Mutations in an antibody Fv against a Pyrobaculum RNA-binding domain-containing protein

The site on this Pyrobaculum RNA-binding domain-containing protein sets arginines among acidic residues, beside a loop rich in tyrosines. A binder has to accommodate both kinds of charge while also covering aromatic rings. All structures and outcomes here are computed predictions, not laboratory measurements.

Target sequence: MRVEAVVEVRLTEDKNKVLKALENVFTPTSIEERRGDTGVVLVATCDGSECLEKMRGAIWRQGIQDAARGVISRGIVGEDTVVFSINKQAAYVGVVSFVTEPGESPLGPITFTVRTRDVRQFLDWLAPRTYRGKVYYQAPPPD

Starting Fv: VH: EVQLVQSGAEVKKPGASVKVSCKASGFTITLFPLHWVRQRPGQGLEWIGWINSKNDGKMFDPKFQGKARITVDASISTAYLELSRLRSDDTAVYYCSRIYDGYWGQGTLVTVSS VL: AVVMTQTPLSLPVTLGQPASISCKSSQSPPESDGLSELNWFQQRPGQSPKRLIYLISVRASGVPDRFSGSGSGTDFTLKISRVEAEDLGVYYCWQDHDFRITFGQGTKLEIK

Predicted starting complex, target first:
Amino acid sequence: MRVEAVVEVRLTEDKNKVLKALENVFTPTSIEERRGDTGVVLVATCDGSECLEKMRGAIWRQGIQDAARGVISRGIVGEDTVVFSINKQAAYVGVVSFVTEPGESPLGPITFTVRTRDVRQFLDWLAPRTYRGKVYYQAPPPD
Amino acid sequence: EVQLVQSGAEVKKPGASVKVSCKASGFTITLFPLHWVRQRPGQGLEWIGWINSKNDGKMFDPKFQGKARITVDASISTAYLELSRLRSDDTAVYYCSRIYDGYWGQGTLVTVSS
Amino acid sequence: AVVMTQTPLSLPVTLGQPASISCKSSQSPPESDGLSELNWFQQRPGQSPKRLIYLISVRASGVPDRFSGSGSGTDFTLKISRVEAEDLGVYYCWQDHDFRITFGQGTKLEIK
Repeated sequence: MRVEAVVEVRLTEDKNKVLKALENVFTPTSIEERRGDTGVVLVATCDGSECLEKMRGAIWRQGIQDAARGVISRGIVGEDTVVFSINKQAAYVGVVSFVTEPGESPLGPITFTVRTRDVRQFLDWLAPRTYRGKVYYQAPPPD
Repeated sequence: EVQLVQSGAEVKKPGASVKVSCKASGFTITLFPLHWVRQRPGQGLEWIGWINSKNDGKMFDPKFQGKARITVDASISTAYLELSRLRSDDTAVYYCSRIYDGYWGQGTLVTVSS
Repeated sequence: AVVMTQTPLSLPVTLGQPASISCKSSQSPPESDGLSELNWFQQRPGQSPKRLIYLISVRASGVPDRFSGSGSGTDFTLKISRVEAEDLGVYYCWQDHDFRITFGQGTKLEIK
């Protein structure tokens, strides 16, 4: 499993606060800065399911597994890729809040691209379905 | 290697009960919901139910409610399907499965005849 | 109760030609289950079912490129671009609705 997180640092934002937001939900092994016309773009990468353990923990503490599954599954691309976005201001306080519409996050979202051999296992690991308040299936971490 | 190995064929009379076993290897049986499915001669697949033995979650198709019982003995990594009050139309091959991952037992033929 | 209807129930084919199987569900799955959990099994004669397609269009490991799944809502299709002898058998669509599994009746793919 390989994960890429992309987030813009707007001219009005503190880069250290955007990094904190990212690191509250993701564990990168590499962060690259790219310059654009209007600010800096952070491109963070990591291999393995441990990259998203913080996000998983937040989803489970918030009790939003079913809602998260609904959003994330809409981001499935092809056979091996999932793309989804979260609000970076919520992430700064350790809260996962999904961005599902263009312009919903005026300062830009954190966008995750996940490559995995088994998208179903990824969904069942990160955001499993619940049955009468219990997890139906607690999948093992994907590769 | 993930495997599901089922007990051998059974011949029963109407009104009897049968208990089919399904031994899991290559994975921890309590971590995965286990489904039971049957296939009557020349017919399609019929879902019976599932068990999550970690949290005692169970669900059955309504036509098997009260007729089928699903249990797990985690100490020997074995699931069981018990059918009661057998009728001739219960004659089928019975499968255990990790259905979403595509792991199936070899099937157990249960024949109900007088 | 959810009903899944496959058409045709019997599909005679010539090897090397395409094949198409329709599956219609009487209900859409709840949004909280994800997009749709429409799946296809292949069952060769005398064998247990095998996973073929999951999540509408994702091929299972080892499934050849000639198989493709598509659809949305309640209408789904399995296509084989060029039928080979090893593809003969019965194909089942199936879906999970609120933790209950429903199978289609099966479509028997056989030589014309």

Binder residues are marked HC (heavy chain) or LC (light chain), and unmarked residues belong to the target. Numbering is sequential along each chain. Initially, HC Trp50 and LC Phe99 lie against Tyr131 and Tyr136, acidic LC residues pair with Arg74, Arg120 and Arg129, and LC Arg59 pairs with Glu79. Each candidate is made from, and compared with, the best design so far.

The first candidate carries HC N52Q in CDR-H2, where the asparagine hydrogen-bonds to the backbone of Tyr136. Against the target, this mutation makes for a far better predicted binder, and it is kept. The glutamine only grazes Val135 and Tyr136, but HC Leu31 gains a backbone hydrogen bond with Gln138, and HC Arg98 bonds to Tyr137. The benefit may therefore come from resettling against this loop.

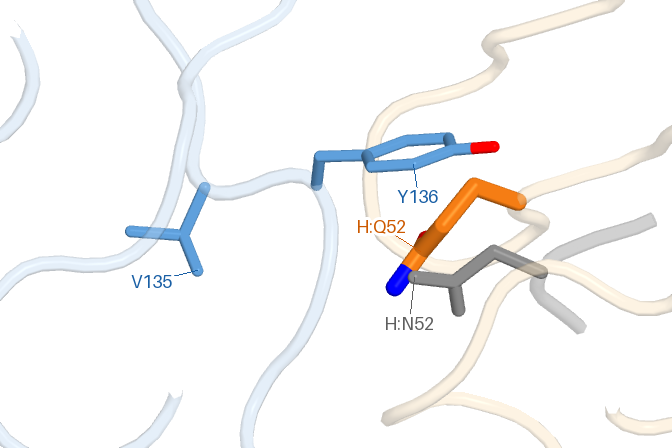
HC N52Q near Val135 and Tyr136, with the old side chain gray, the new one orange and target residues blue. The close-ups each come from a single predicted structure, whose polar contacts are dashed; the text follows the consensus of the predictions, so the two can differ.

The next candidate combines LC Y54W, S57H and D96Y. Framework residue LC Tyr54 bonds to Asp118 and rests on Arg120, LC Ser57 brushes Glu79, and LC Asp96 forms a salt bridge with Arg129. The set is predicted to reduce affinity greatly and is dropped. No reliable binding arrangement emerges, so lost charge pairing and added bulk are only possible causes.

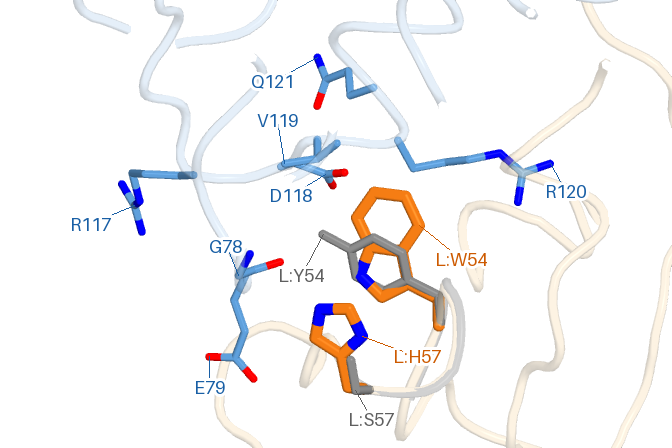
LC Y54W and S57H laid onto the earlier design's pose, near Glu79, Asp118 and Arg120.

LC E37Y replaces a CDR-L1 glutamate that forms salt bridges with Arg69 and Arg120. Predicted affinity worsens, and the glutamate stays. The tyrosine hydrogen-bonds to Arg69 and leans on Arg129, but a neutral ring probably suits this cluster of arginines less well than a carboxylate.

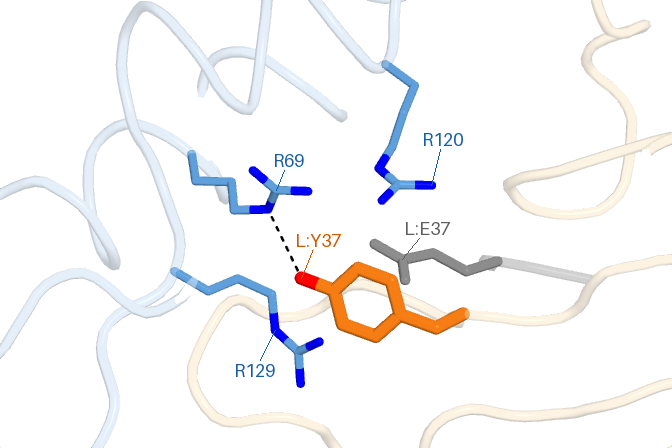
LC E37Y among Arg69, Arg120 and Arg129.

LC R59Y and F99A alter the arginine paired with Glu79 and the CDR-L3 ring lying against Arg129, Tyr131 and Tyr136. Together they make for a far worse predicted binder and are discarded. LC Tyr59 scarcely reaches Glu79, LC Ala99 retains the tyrosines but loses Arg129, and HC Leu31 leaves Gln138. Either the broken salt bridge or the reduced packing could be responsible.

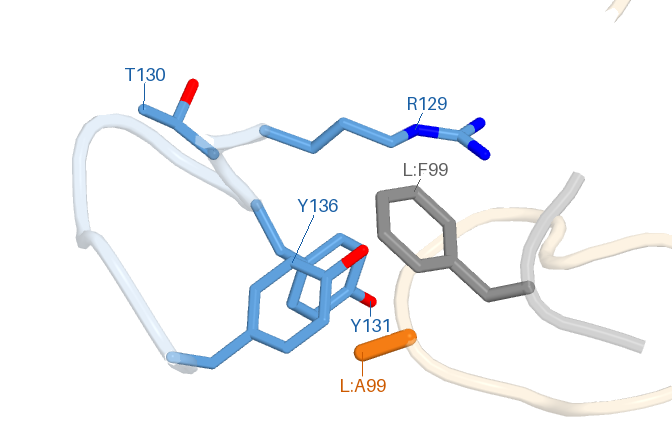
LC F99A beside Arg129, Thr130, Tyr131 and Tyr136.

LC F99G alone removes the same ring from Arg129, Tyr131 and Tyr136. Compared with the best design so far, it is predicted to reduce affinity sharply and is not adopted. The glycine hardly meets Tyr136, the binder shifts, and HC contacts with Gln138 and Tyr136 are lost. In this background, the ring appears to help hold the Fv in position.

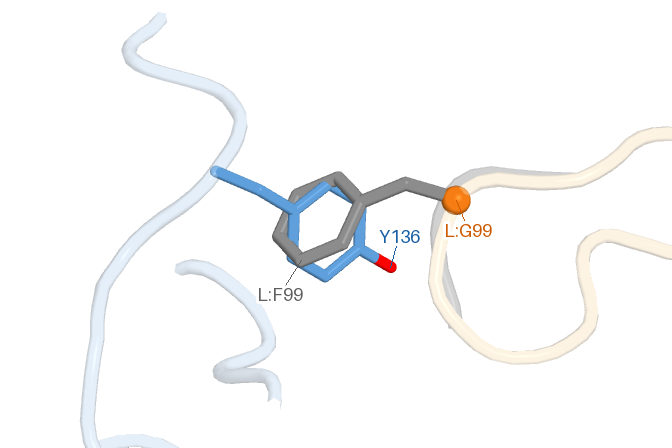
LC F99G near Tyr136, with the old binder laid onto the new pose.

HC L31Y and K54H both face Gln138, which the leucine holds through packing and a backbone hydrogen bond and the lysine only skims. Computed affinity is about maintained, and neither is carried forward. HC Tyr31 keeps the leucine's contacts, while HC His54 bonds to and rests against Gln138. These gains may be offset as HC Arg98 releases Tyr137 and HC Asp101 nears the like charge of Asp124.

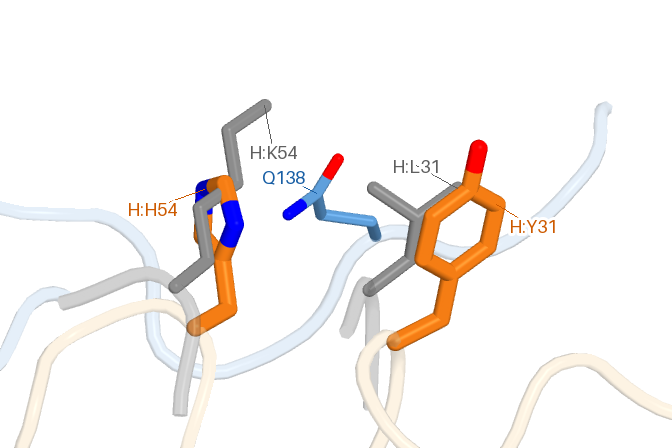
HC L31Y and K54H around Gln138.

Another candidate joins LC L35V, Y54D and S61I. The leucine touches Ser73, the tyrosine engages Asp118 and Arg120, and the serine has no stable partner. The combination makes for a better predicted binder and becomes the best design so far. LC Asp54 forms a salt bridge with Arg120 despite lying near Asp118, LC Ile61 covers Arg117 and Asp118, and LC Val35 makes no lasting contact. LC Asn39 also bonds to Arg120. Charge pairing and new packing are both plausible contributors.

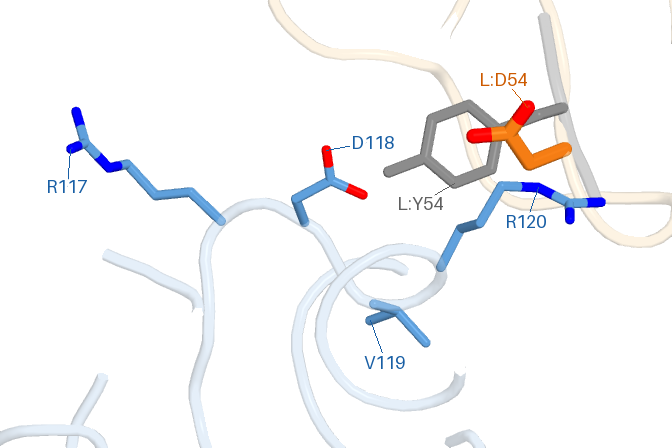
LC Y54D beside Arg117, Asp118, Val119 and Arg120.

HC Y100F comes with LC E37Y and D54Y. HC Tyr100, in CDR-H3, bonds to Tyr136 and touches Tyr137, LC Glu37 now lacks a steady contact, and LC Asp54 pairs with Arg120. The mutations are predicted to reduce affinity and are set aside. All the new rings meet Arg120, with LC Tyr37 bonding to Arg69 and LC Tyr54 to the Val119 backbone. This packing may not repay the loss of negative charge near the arginines.

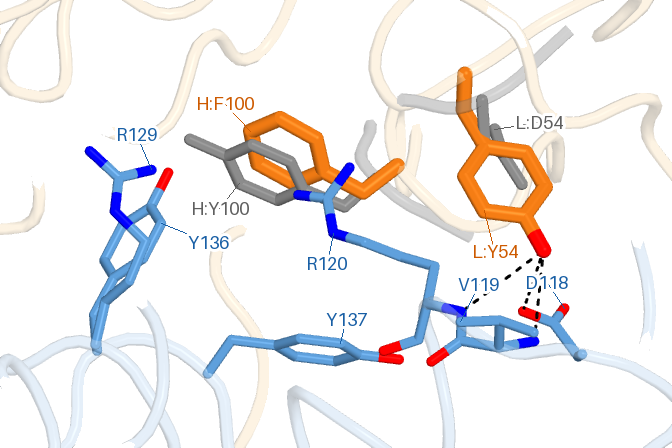
HC Y100F and LC D54Y with Val119, Arg120, Tyr136 and Tyr137.

HC N55L is paired with LC E37Y. The asparagine touches Lys134 and bonds to the Val135 backbone, while the glutamate has no regular partner. Modelled affinity stays about level, and the best design so far stands. HC Leu55 nestles against Tyr131, Lys134 and Tyr136, and LC Tyr37 bonds to Arg69 and Arg129. Lost HC hydrogen bonds to Tyr136 and Tyr137 may cancel these additions.

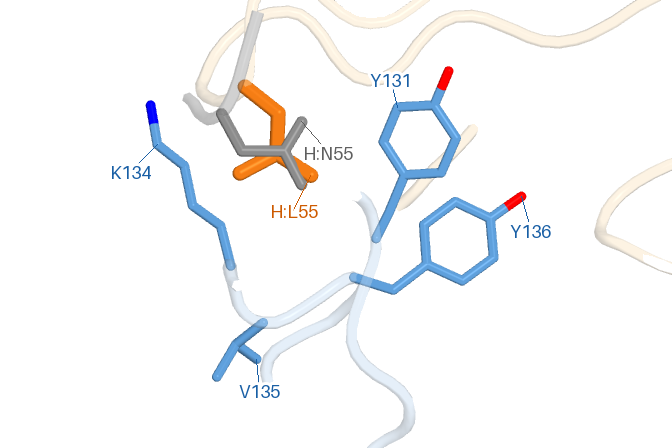
HC N55L among Tyr131, Lys134, Val135 and Tyr136.

LC G34N and V58F change a glycine without stable target contact and a CDR-L2 valine resting on Glu79. They make for a worse predicted binder and are not kept. LC Asn34 finds no partner, and LC Phe58 spans Ile76 and Glu79. Neighbouring LC Arg59 loses its packing and backbone bond with Glu79, so the larger ring may be crowding it.

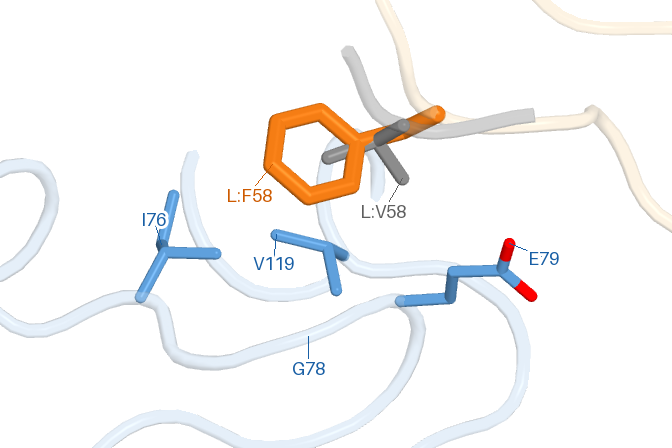
LC V58F near Ile76, Gly78, Glu79 and Val119.

HC W50Y shrinks the CDR-H2 ring that lies against Tyr131 and Tyr136. It is predicted to reduce affinity greatly, so the tryptophan remains. The tyrosine holds no steady contact, and HC Pro33 and HC His35 also lose interactions with Tyr136. The broad indole probably supplies reach that a single ring lacks.

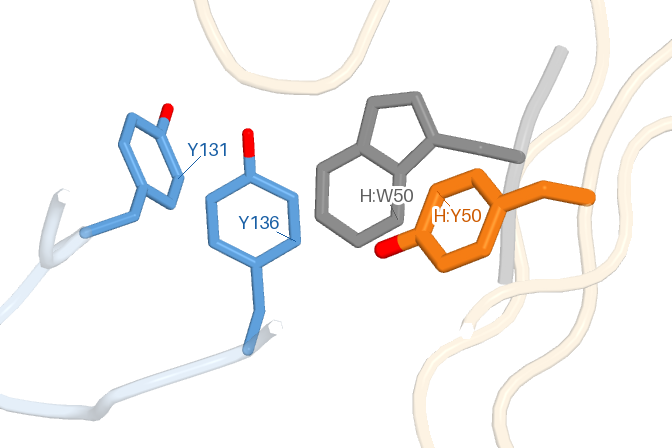
HC W50Y facing Tyr131 and Tyr136.

HC Q52F is combined with LC S32E and G34Q. The glutamine grazes Val135 and Tyr136, the serine skims Asp66, Gly70 and Arg74, and the glycine has no firm contact. Expected affinity worsens, and the set is dropped. HC Phe52 presses against Tyr136, LC Glu32 is unengaged, and LC Gln34 just reaches Arg74. The loss of hydrogen bonds from HC Arg98 to Tyr137 and HC Tyr100 to Tyr136 may outweigh the new packing.

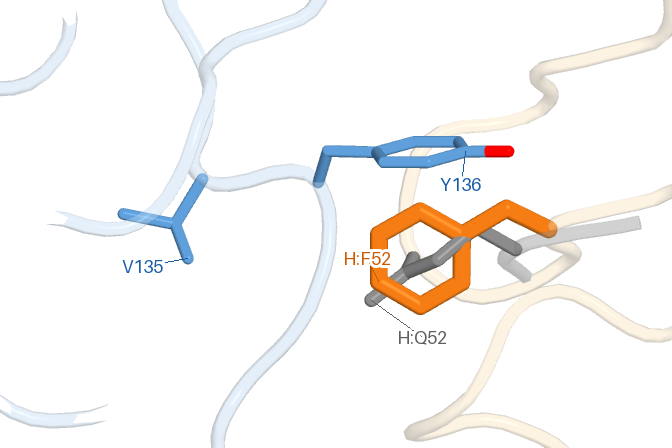
HC Q52F beside Val135 and Tyr136.

LC E37Y is now tested alone in the background where the glutamate has no persistent contact. It makes for a worse predicted binder and is left out. The tyrosine bonds to Arg69 and Arg129, while LC Asn39 releases Arg120. Negative charge may thus help here even without a salt bridge. The comparison also suggests that HC N55L compensates for this mutation in the earlier pair.

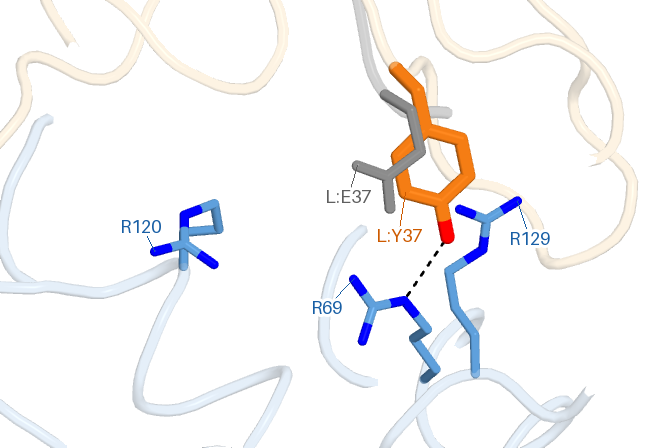
LC E37Y with Arg69, Arg120 and Arg129.

LC F99W enlarges the ring touching Arg129, Thr130, Tyr131 and Tyr136. It is predicted to reduce affinity sharply and is rejected. The tryptophan keeps those contacts, reaches Tyr137 and bonds to the Thr130 backbone. However, HC Trp50 leaves Tyr131 and HC His35 loses its bond to Tyr136, suggesting that the extra bulk displaces useful neighbours.

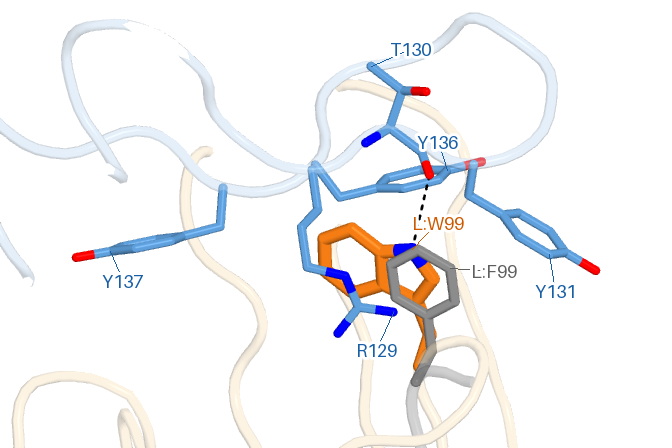
LC F99W against Arg129, Thr130, Tyr131, Tyr136 and Tyr137.

HC L31E and LC F99G replace the leucine that holds Gln138 and the ring that covers Arg129 through Tyr131 and Tyr136. Predicted affinity improves, and both are carried forward. HC Glu31 has no stable contact and LC Gly99 only brushes Tyr136, but LC Asp96 gains hydrogen bonds to Arg129 and Tyr136, and LC Glu37 meets Arg69. Removing the ring may let these acids approach the target. The contacts do not clearly explain the contrast with LC F99G alone, which could reflect HC L31E, the intervening LC mutations or both.

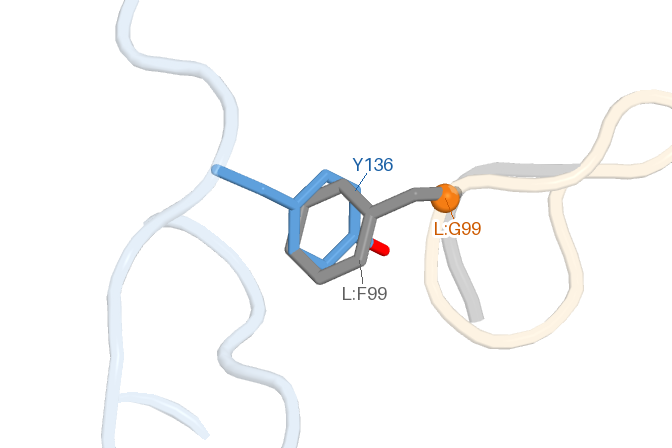
LC F99G and Tyr136, with the old binder laid onto the new pose.

HC Y100F and LC D54Y alter a tyrosine now resting on Tyr137 and an aspartate lying against Arg120, near Asp118. They make for a far worse predicted binder and are not retained. Both rings settle on Arg120, the binder shifts, HC Asp101 loses its bond to Tyr137, and LC Arg59 loosens on Glu79. The missing hydroxyl, the missing charge or both may drive this movement.

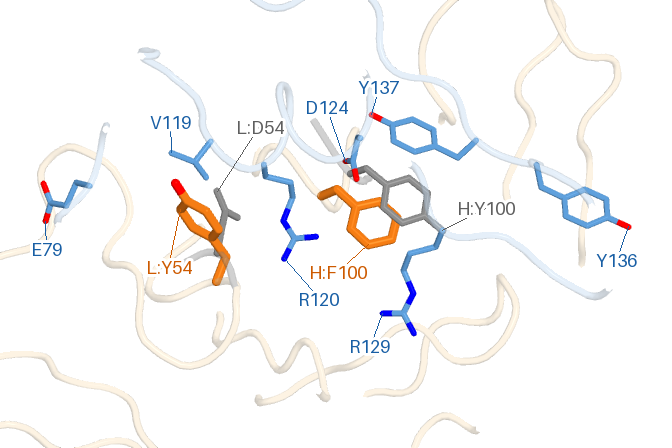
HC Y100F and LC D54Y with Glu79, Arg120, Tyr136 and Tyr137.

The best design overall carries HC L31E and N52Q with LC L35V, Y54D, S61I and F99G. It is predicted to bind far better than the starting Fv, and its interface is modelled with confidence.

Final Fv: VH: EVQLVQSGAEVKKPGASVKVSCKASGFTITEFPLHWVRQRPGQGLEWIGWIQSKNDGKMFDPKFQGKARITVDASISTAYLELSRLRSDDTAVYYCSRIYDGYWGQGTLVTVSS VL: AVVMTQTPLSLPVTLGQPASISCKSSQSPPESDGVSELNWFQQRPGQSPKRLIDLISVRAIGVPDRFSGSGSGTDFTLKISRVEAEDLGVYYCWQDHDGRITFGQGTKLEIK

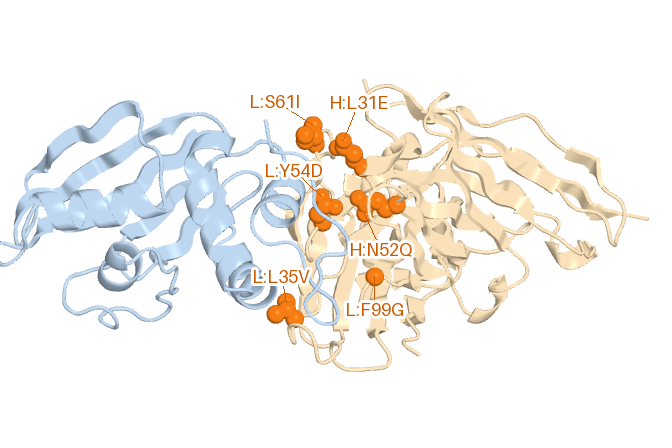
The whole final complex, with the target pale blue, the binder pale orange and side chains that differ from the start as orange spheres.

The predictions favor a light chain that complements the target's charges: LC Glu37 at Arg69, LC Asp96 at Arg129, LC Arg59 at Glu79 and LC Arg51 at Asp118. They also favor an acidic LC Asp54 beside Arg120 and a hydrophobic LC Ile61 against Arg117, although neither is tested alone. Along the tyrosine loop, they prefer the broad ring of HC Trp50 at Tyr136 and glutamine over asparagine at HC position 52, with HC Tyr100 and HC Asp101 holding Tyr137.

The changes to avoid are aromatic replacements for the charged LC residues, a smaller ring at HC position 50 and a larger one at LC position 99. Glycine at LC position 99 is favored only alongside the other retained mutations. At this site, a side chain that gains contacts of its own often does so while its neighbours lose theirs, so the predictions favor mutations that fit the interface as a whole.